# Fitting a minibinder to a strand edge of ThiS

An exposed beta strand poses a problem of recognition. Its backbone offers much the same hydrogen bonds as any other strand, so a binder must satisfy those groups while also fitting the particular side chains around them. The target here was the bacterial thiamine biosynthesis protein ThiS, and the binder was a 79-residue miniprotein.

Target sequence: MHITLNDHLQLLTAETTVSTLLQQQQLPTEGLAVAINNTVLAKRLWPEYQLQPDDNVQLFQIVTGG

Starting binder: DNEEPDSPESFRIFARRLRRLIRENPDSKTFTFPVAGDTVTVRSLGSASSARNFLDDILGLAKTMRGALNIFKELIGLQ

Folding the sequences together gives this model.
């Protein structure tokens, strides 16, 4: 199955969750936000959301500090 | 004057300022703005349009919920 990750095609197996995708990309989860098809996916849902064909996955780095 | 209430008025002011920041910086992948007493930087690892769409979507979602400023913070991962 193909998805778009940060505007680049990614080939995934049919049962890849968002958590698995992030592990495969070796991305740290601290300060990371994920949007699927322009809708934010809450961090608690990452292990449960199974990516679908043609999903648009976009990643954002969030930093706090005053 | 009330500085950090999570009120509808506080959210409207915040949302207007953030949308102006987005509009004035259409090519930026990175936005730094204050929210609920914090300073937050959001950086898209993709395109600038992704960053605009992400922030705009979260503003829309937070507006429909009680405690919109805190919901906005939670949606961007600030718990």
């Amino acid at each position: 199955m193909h998805i778009t990750l940060n505007d680049h095609l990614q080939l995934l197996t049919a049962e890849t969750t968002v958590s698995t995708l992030l592990q495969q990309q070796q991305l740290p989860t601290e300060g990371l936000a994920v949007a699927i098809n322009n809708t934010v996916l809450a961090k608690r849902l990452w292990p449960e959301y199974q990516l679908q064909p043609d999903d648009n996955v976009q990643l954002f780095q969030i930093v706090t500090g005053g | 004057d009330n500085e950090e209430p999570d009120s509808p008025e506080s959210f409207r002011i915040f949302a207007r300022r953030l949308r102006r920041l987005i509009r004035e910086n259409p090519d930026s992948k990175t936005f730094t703005f204050p929210v609920a007493g914090d300073t937050v930087t959001v950086r898209s690892l993709g395109s600038a349009s992704s960053a605009r769409n992400f922030l705009d979507d979260i503003l829309g979602l937070a507006k429909t919920m009680r405690g919109a400023l805190n919901i906005f913070k939670e949606l961007i991962g600030l718990q």

All structures were modeled, and the effects on binding are estimates that no experiment has tested.

In the starting design, binder T39, T41, R43 and L45, in strand 2 and the following loop, paired through their backbones with target G65, V63, Q61 and L59. Binder helix 2 covered a largely nonpolar patch that included target A33, V40 and F60. Each step edited the binder and compared the variant with the reference, meaning the best design up to that point.

## Strand 2 and the neighboring helix

In step 1, I58V was predicted to bind about as well as the reference. The isoleucine, in helix 2, had rested against target V40, whereas valine, one carbon shorter, made no lasting target contact. That contact was apparently dispensable, or was offset as binder F54 and F72 met target I62. The edit was not kept.

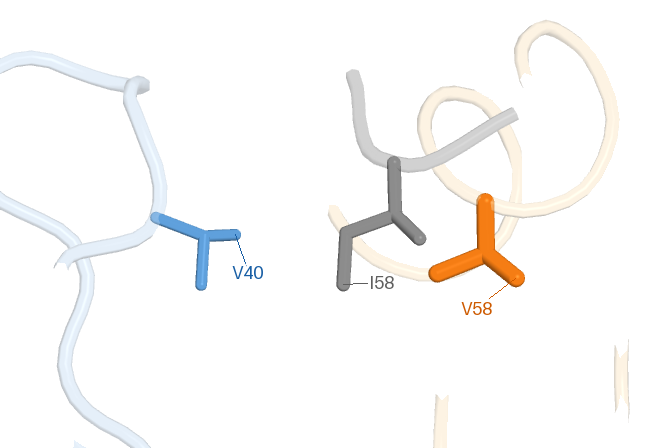
I58V near target V40, with the old side chain gray, the new one orange and the target blue. Here and below, any dashes link polar atoms that lie close in one sampled model; the description keeps to bonds found in a majority of the models.

The T39Y variant of step 2 was also expected to be about as good a binder as the reference. Threonine and tyrosine made the same backbone hydrogen bond from strand 2 to target G65. A contact made through the main chain plausibly leaves the side chain free to vary. The reference retained threonine.

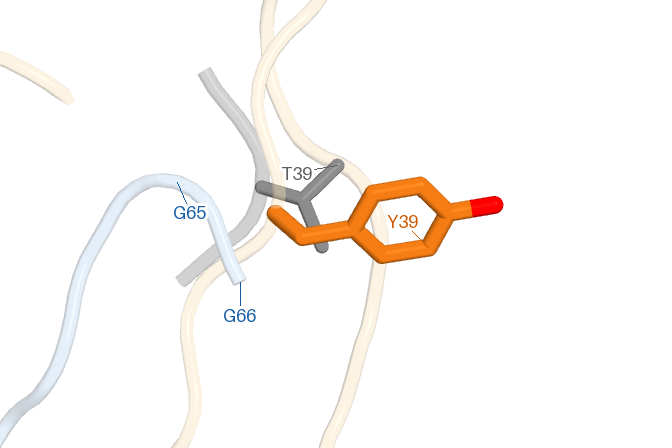
T39Y beside target G65 and G66.

Introducing V42P and S50T in step 3 sharply lowered the predicted affinity. Binder V42, in strand 2, had touched target F60 and I62, while S50, in helix 2, had lain against target Q58 and F60 and hydrogen-bonded to the former. The variant could not be placed reliably on the target. Proline lacks an amide hydrogen and tends to distort strands, and threonine adds a branch, but their effects could not be separated. Both edits were dropped.

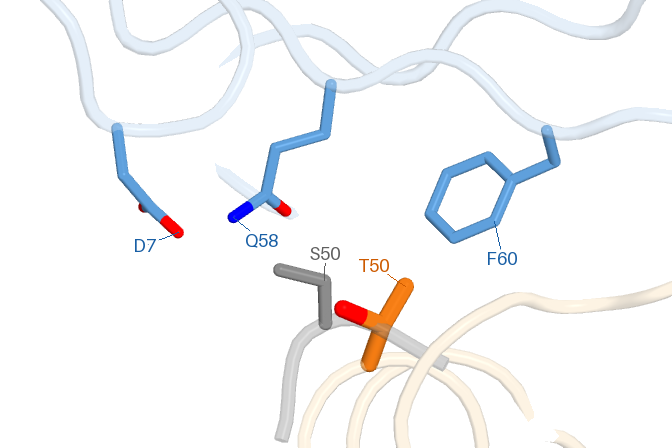
S50T near target D7, Q58 and F60, with the variant laid onto the earlier design's pose.

## The end of the strand and its loop

With L45S in place in step 4, the modeled binder engaged the target less well than the reference did. Serine preserved both the backbone hydrogen bond and the packing between this loop position and target L59, so the contacts alone did not explain the loss. Leucine's larger nonpolar surface may have mattered, and leucine stayed.

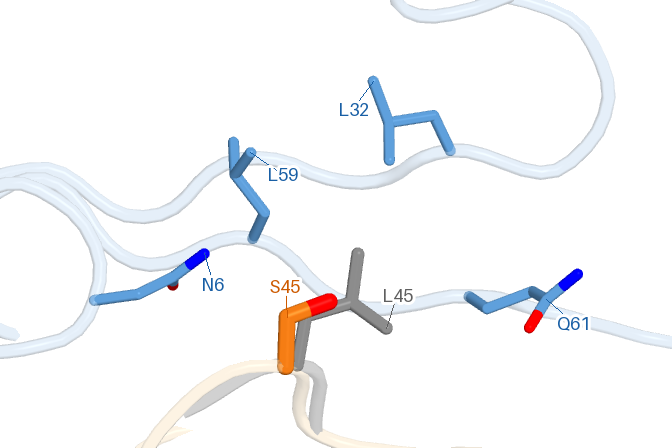
L45S among target N6, L32, L59 and Q61.

In step 5, L45T was computed to bind worse than the reference. Threonine maintained the backbone pairing and added hydrogen bonds to target N6 and the L59 backbone, but gave up the packing against L59. Together with the serine result, this suggested a preference for hydrophobic bulk. Polar groups must shed water to bond at an interface, so new hydrogen bonds need not bring a net gain. The edit was set aside.

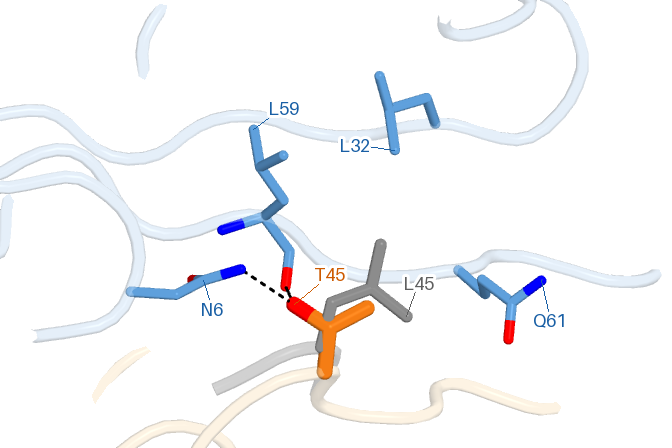
L45T among target N6, L32, L59 and Q61.

The S47N variant of step 6 was predicted to be roughly as good a binder as the reference. The loop serine had only grazed target D7, and the longer asparagine formed a hydrogen bond with it. Competition from water, or the accompanying shifts in packing elsewhere, may have canceled any benefit. The reference was unchanged.

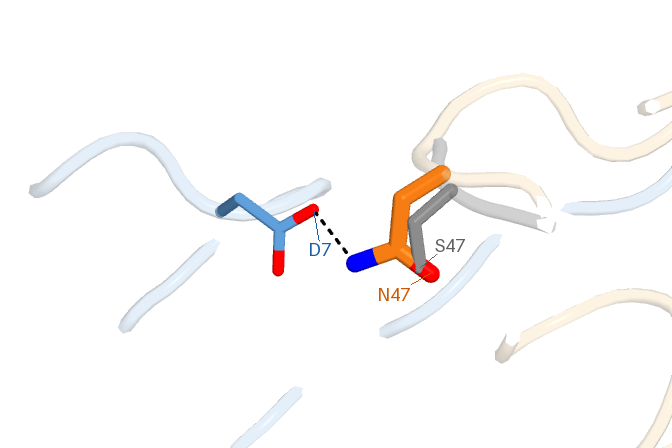
S47N beside target D7.

Introducing R43E into strand 2 in step 7 left the expected affinity about level. Glutamate lost arginine's side-chain hydrogen bond to target Q61 but preserved the backbone pairing. Tolerance of a charge reversal suggested that the main chain did most of the work here. Arginine was retained.

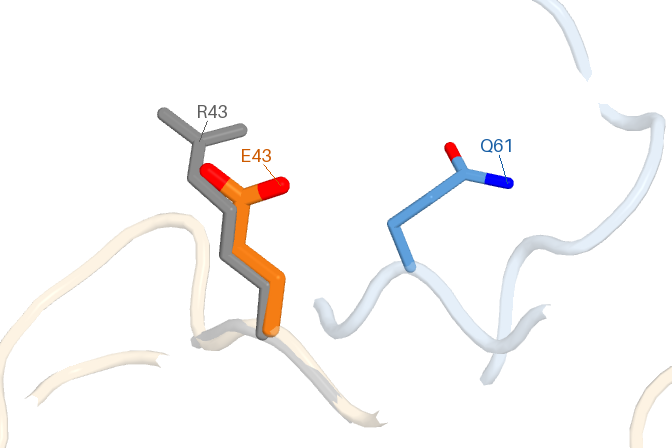
R43E beside target Q61.

## Side chains along the paired strands

With D38E and S50A in place in step 8, the target was predicted to be engaged better than by the reference. In strand 2, D38 had made no persistent contact, while the longer E38 lay against target G65 and hydrogen-bonded to its backbone. In helix 2, A50 gave up serine's hydrogen bond to target Q58 but still fitted against Q58 and F60. Either glutamate's reach or alanine's preference for helices could have helped. Both edits entered the new reference.

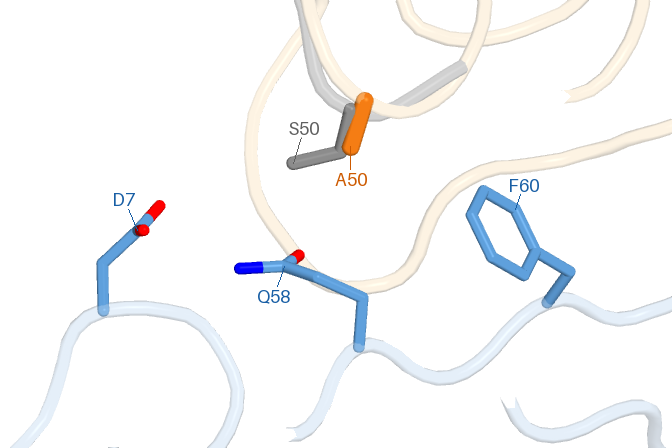
S50A near target D7, Q58 and F60.

In step 9, the combination of L45T and K73H was modeled as binding worse than this reference. Binder T45 again traded packing against target L59 for hydrogen bonds to target N6 and the L59 backbone, and it also touched target Q61. In helix 3, histidine contacted target T64 as lysine had. Step 5 made L45T the likelier cause, although K73H was never tested alone. Neither was kept.

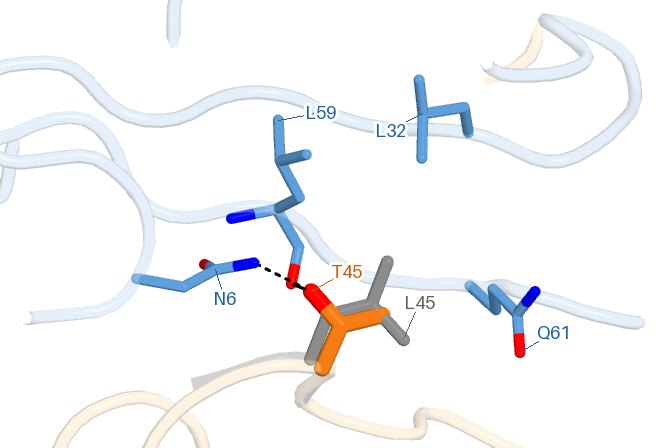
L45T with target N6, L32, L59 and Q61.

The variant with T41S and G60A, in step 10, was expected to be about as good a binder as the reference. Serine maintained threonine's backbone pairing with target V63, and position 60 in helix 2 had no regular target contact as glycine or alanine. The unchanged contacts fitted the level outcome, and the reference stood.

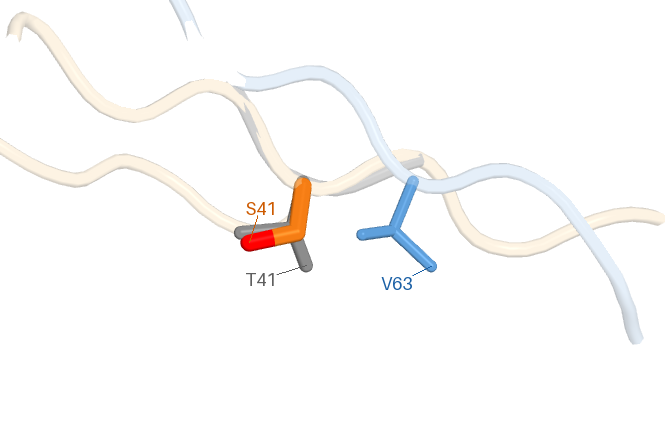
T41S beside target V63.

## The helical face and the outer loops

Introducing L61K into helix 2 in step 11 raised the predicted affinity. Leucine had made no sustained target contact, but lysine leaned against target V40. Binder N53 also met target N38, and binder D57 hydrogen-bonded to the target V40 backbone, although binder I76 lost a backbone bond to target K43. Lysine may have suited this spot because its methylene chain can cover a nonpolar group while its charge stays in water. L61K was carried forward.

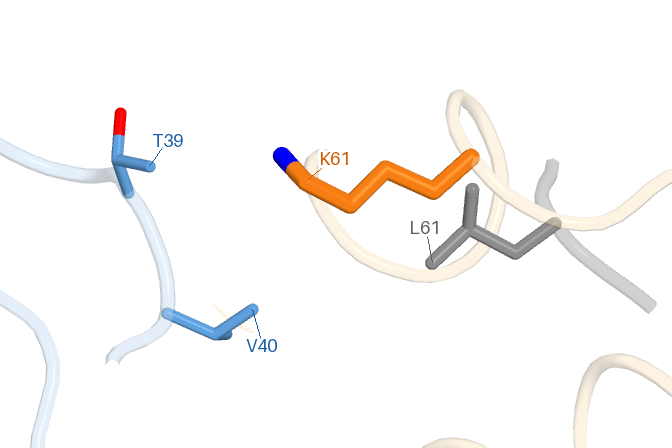
L61K near target T39 and V40.

With L75D in helix 3, in step 12, the modeled binder engaged the target worse than the reference did. Leucine had contacted target V40. Aspartate instead touched target A42, paired with the backbone of target K43 and formed a salt bridge with target R44. Meanwhile, binder E38 lost its hold on target G65, and binder K61 left target V40. Those losses, or the cost of partly burying a carboxylate, may have outweighed the salt bridge. The edit was dropped.

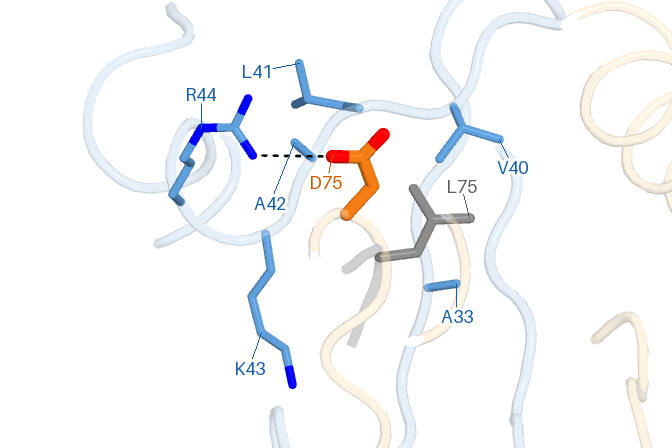
L75D among target A33, V40, L41, A42, K43 and R44.

In step 13, the design carrying A50L and L78A was predicted to bind far worse than the reference. L50 still contacted target Q58 and F60, but farther along helix 2, binder N53, F54 and D57 lost contacts with target N38, A33 and V40, respectively. In the terminal loop, L78 had only brushed target T64, and alanine made no lasting contact. A bulky residue at position 50 may have wedged the helix away, though L78A could have contributed. Neither edit was retained.

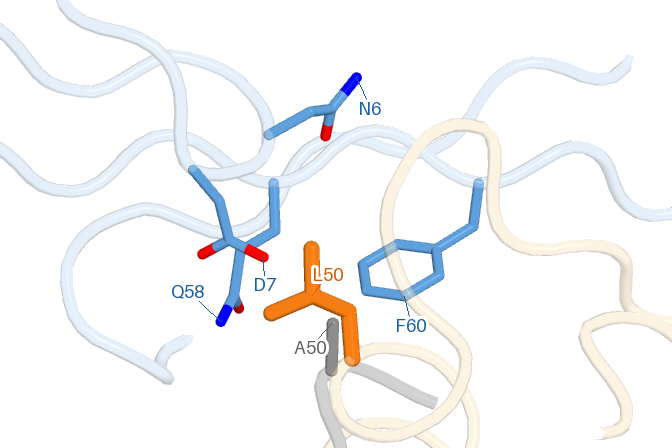
A50L near target N6, D7, Q58 and F60.

Compared with the reference, the L75A variant of step 14 was expected to be the stronger binder. In place of leucine's contact with target V40, alanine lightly skimmed target L32, A33, V40 through K43, W46 and I62. Its binder neighbors gained contacts, E74 pairing with the backbone of target K43 and I76 settling against target A33. A small, uncharged side chain plausibly let helix 3 fit more closely, without the desolvation cost of aspartate. This variant became the reference.

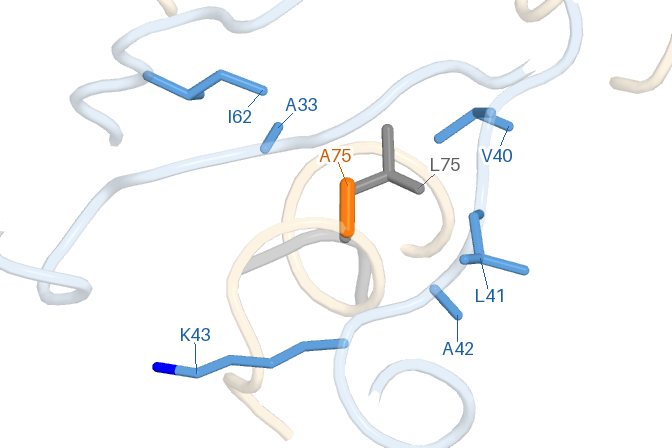
L75A among target A33, V40, L41, A42, K43 and I62.

Introducing E3L in step 15 raised the computed affinity. The position lay in the binder's N-terminal loop, and neither glutamate nor leucine made a stable contact with the target. The contacts therefore offered no explanation, and any effect was presumably indirect. The edit was carried forward.

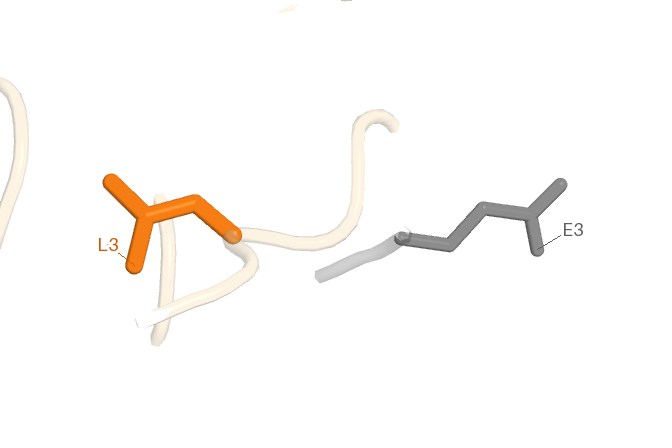
E3L, with the old binder laid onto the new pose and no target residue near enough to draw.

## Polar side chains on the strand and helices

With T41V and R43S in place in step 16, the target was predicted to be engaged about as well as by the reference. The backbone bonds to target V63 and Q61 survived, although serine lost arginine's packing against Q61. As in steps 7 and 10, these strand positions seemed to act mainly through their backbones. The reference did not change.

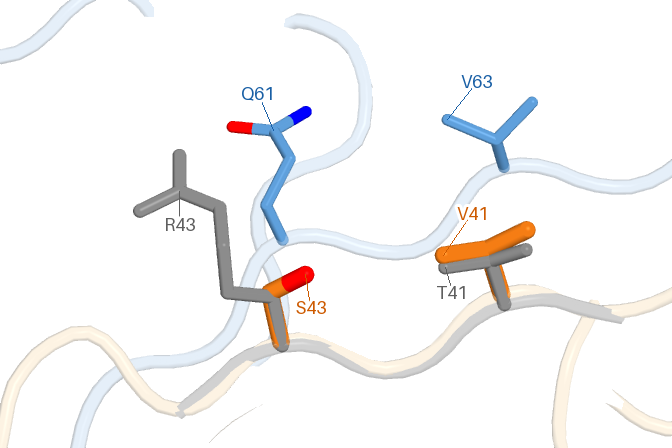
R43S and T41V beside target Q61 and V63.

In step 17, the design with D57L and E74D was computed to bind worse than the reference. In helix 2, leucine touched target N38 and T39 but could not reproduce aspartate's hydrogen bond to the target V40 backbone. In helix 3, D74 formed a salt bridge with target R44 in place of E74's backbone pairing with target K43. Binder F54 also lost contact with target A33. The lost bonds may have helped seat the helices, but neither edit could be blamed alone, and both were dropped.

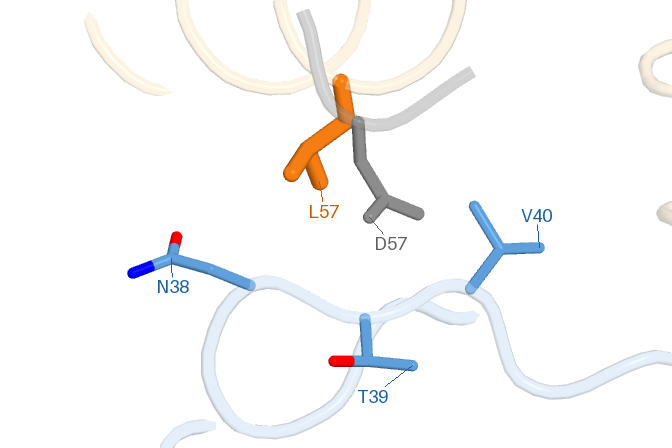
D57L near target N38, T39 and V40.

## The assembled interface

The best design overall was the reference established in step 15. It carried E3L, D38E, S50A, L61K and L75A, and was predicted to bind far better than the starting design.

Final binder: DNLEPDSPESFRIFARRLRRLIRENPDSKTFTFPVAGETVTVRSLGSASAARNFLDDILGKAKTMRGALNIFKEAIGLQ

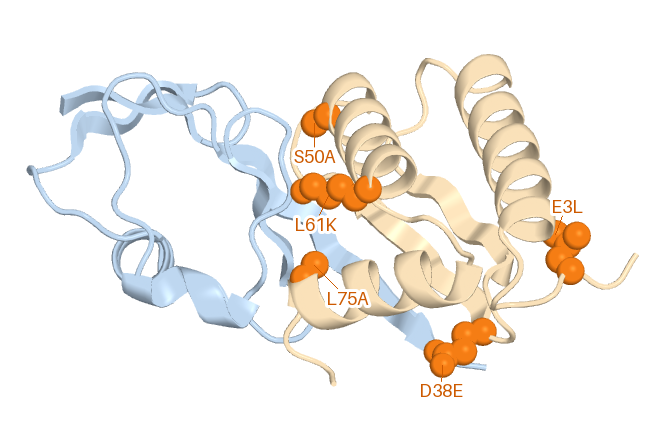
The final complex, with the target pale blue, the binder pale orange and the side chains that differ from the start shown as orange spheres.

The predictions favored a binder that paired with the target's strand edge through positions 39, 41, 43 and 45, with E38 reaching target G65. Positions 39, 41 and 43 tolerated the side chains tried, whereas position 45 did better with leucine than with small polar residues. Beside the strand, binder F54 and I76 supplied hydrophobic cover for the patch around target A33 and I62. Binder K61 lay against target V40, while binder D57 and E74 hydrogen-bonded to the target backbone.

The models also favored small side chains where the helices approached the target, with alanine preferred at binder position 75 and, less certainly, at position 50. They disfavored aspartate at 75 and, on the evidence of paired edits only, proline in the pairing strand, extra bulk at 50 and loss of the hydrogen bonds at 57 and 74. An added hydrogen bond or salt bridge brought no predicted benefit when it displaced the packing of L45 or came at the expense of the helices' existing hold on the target.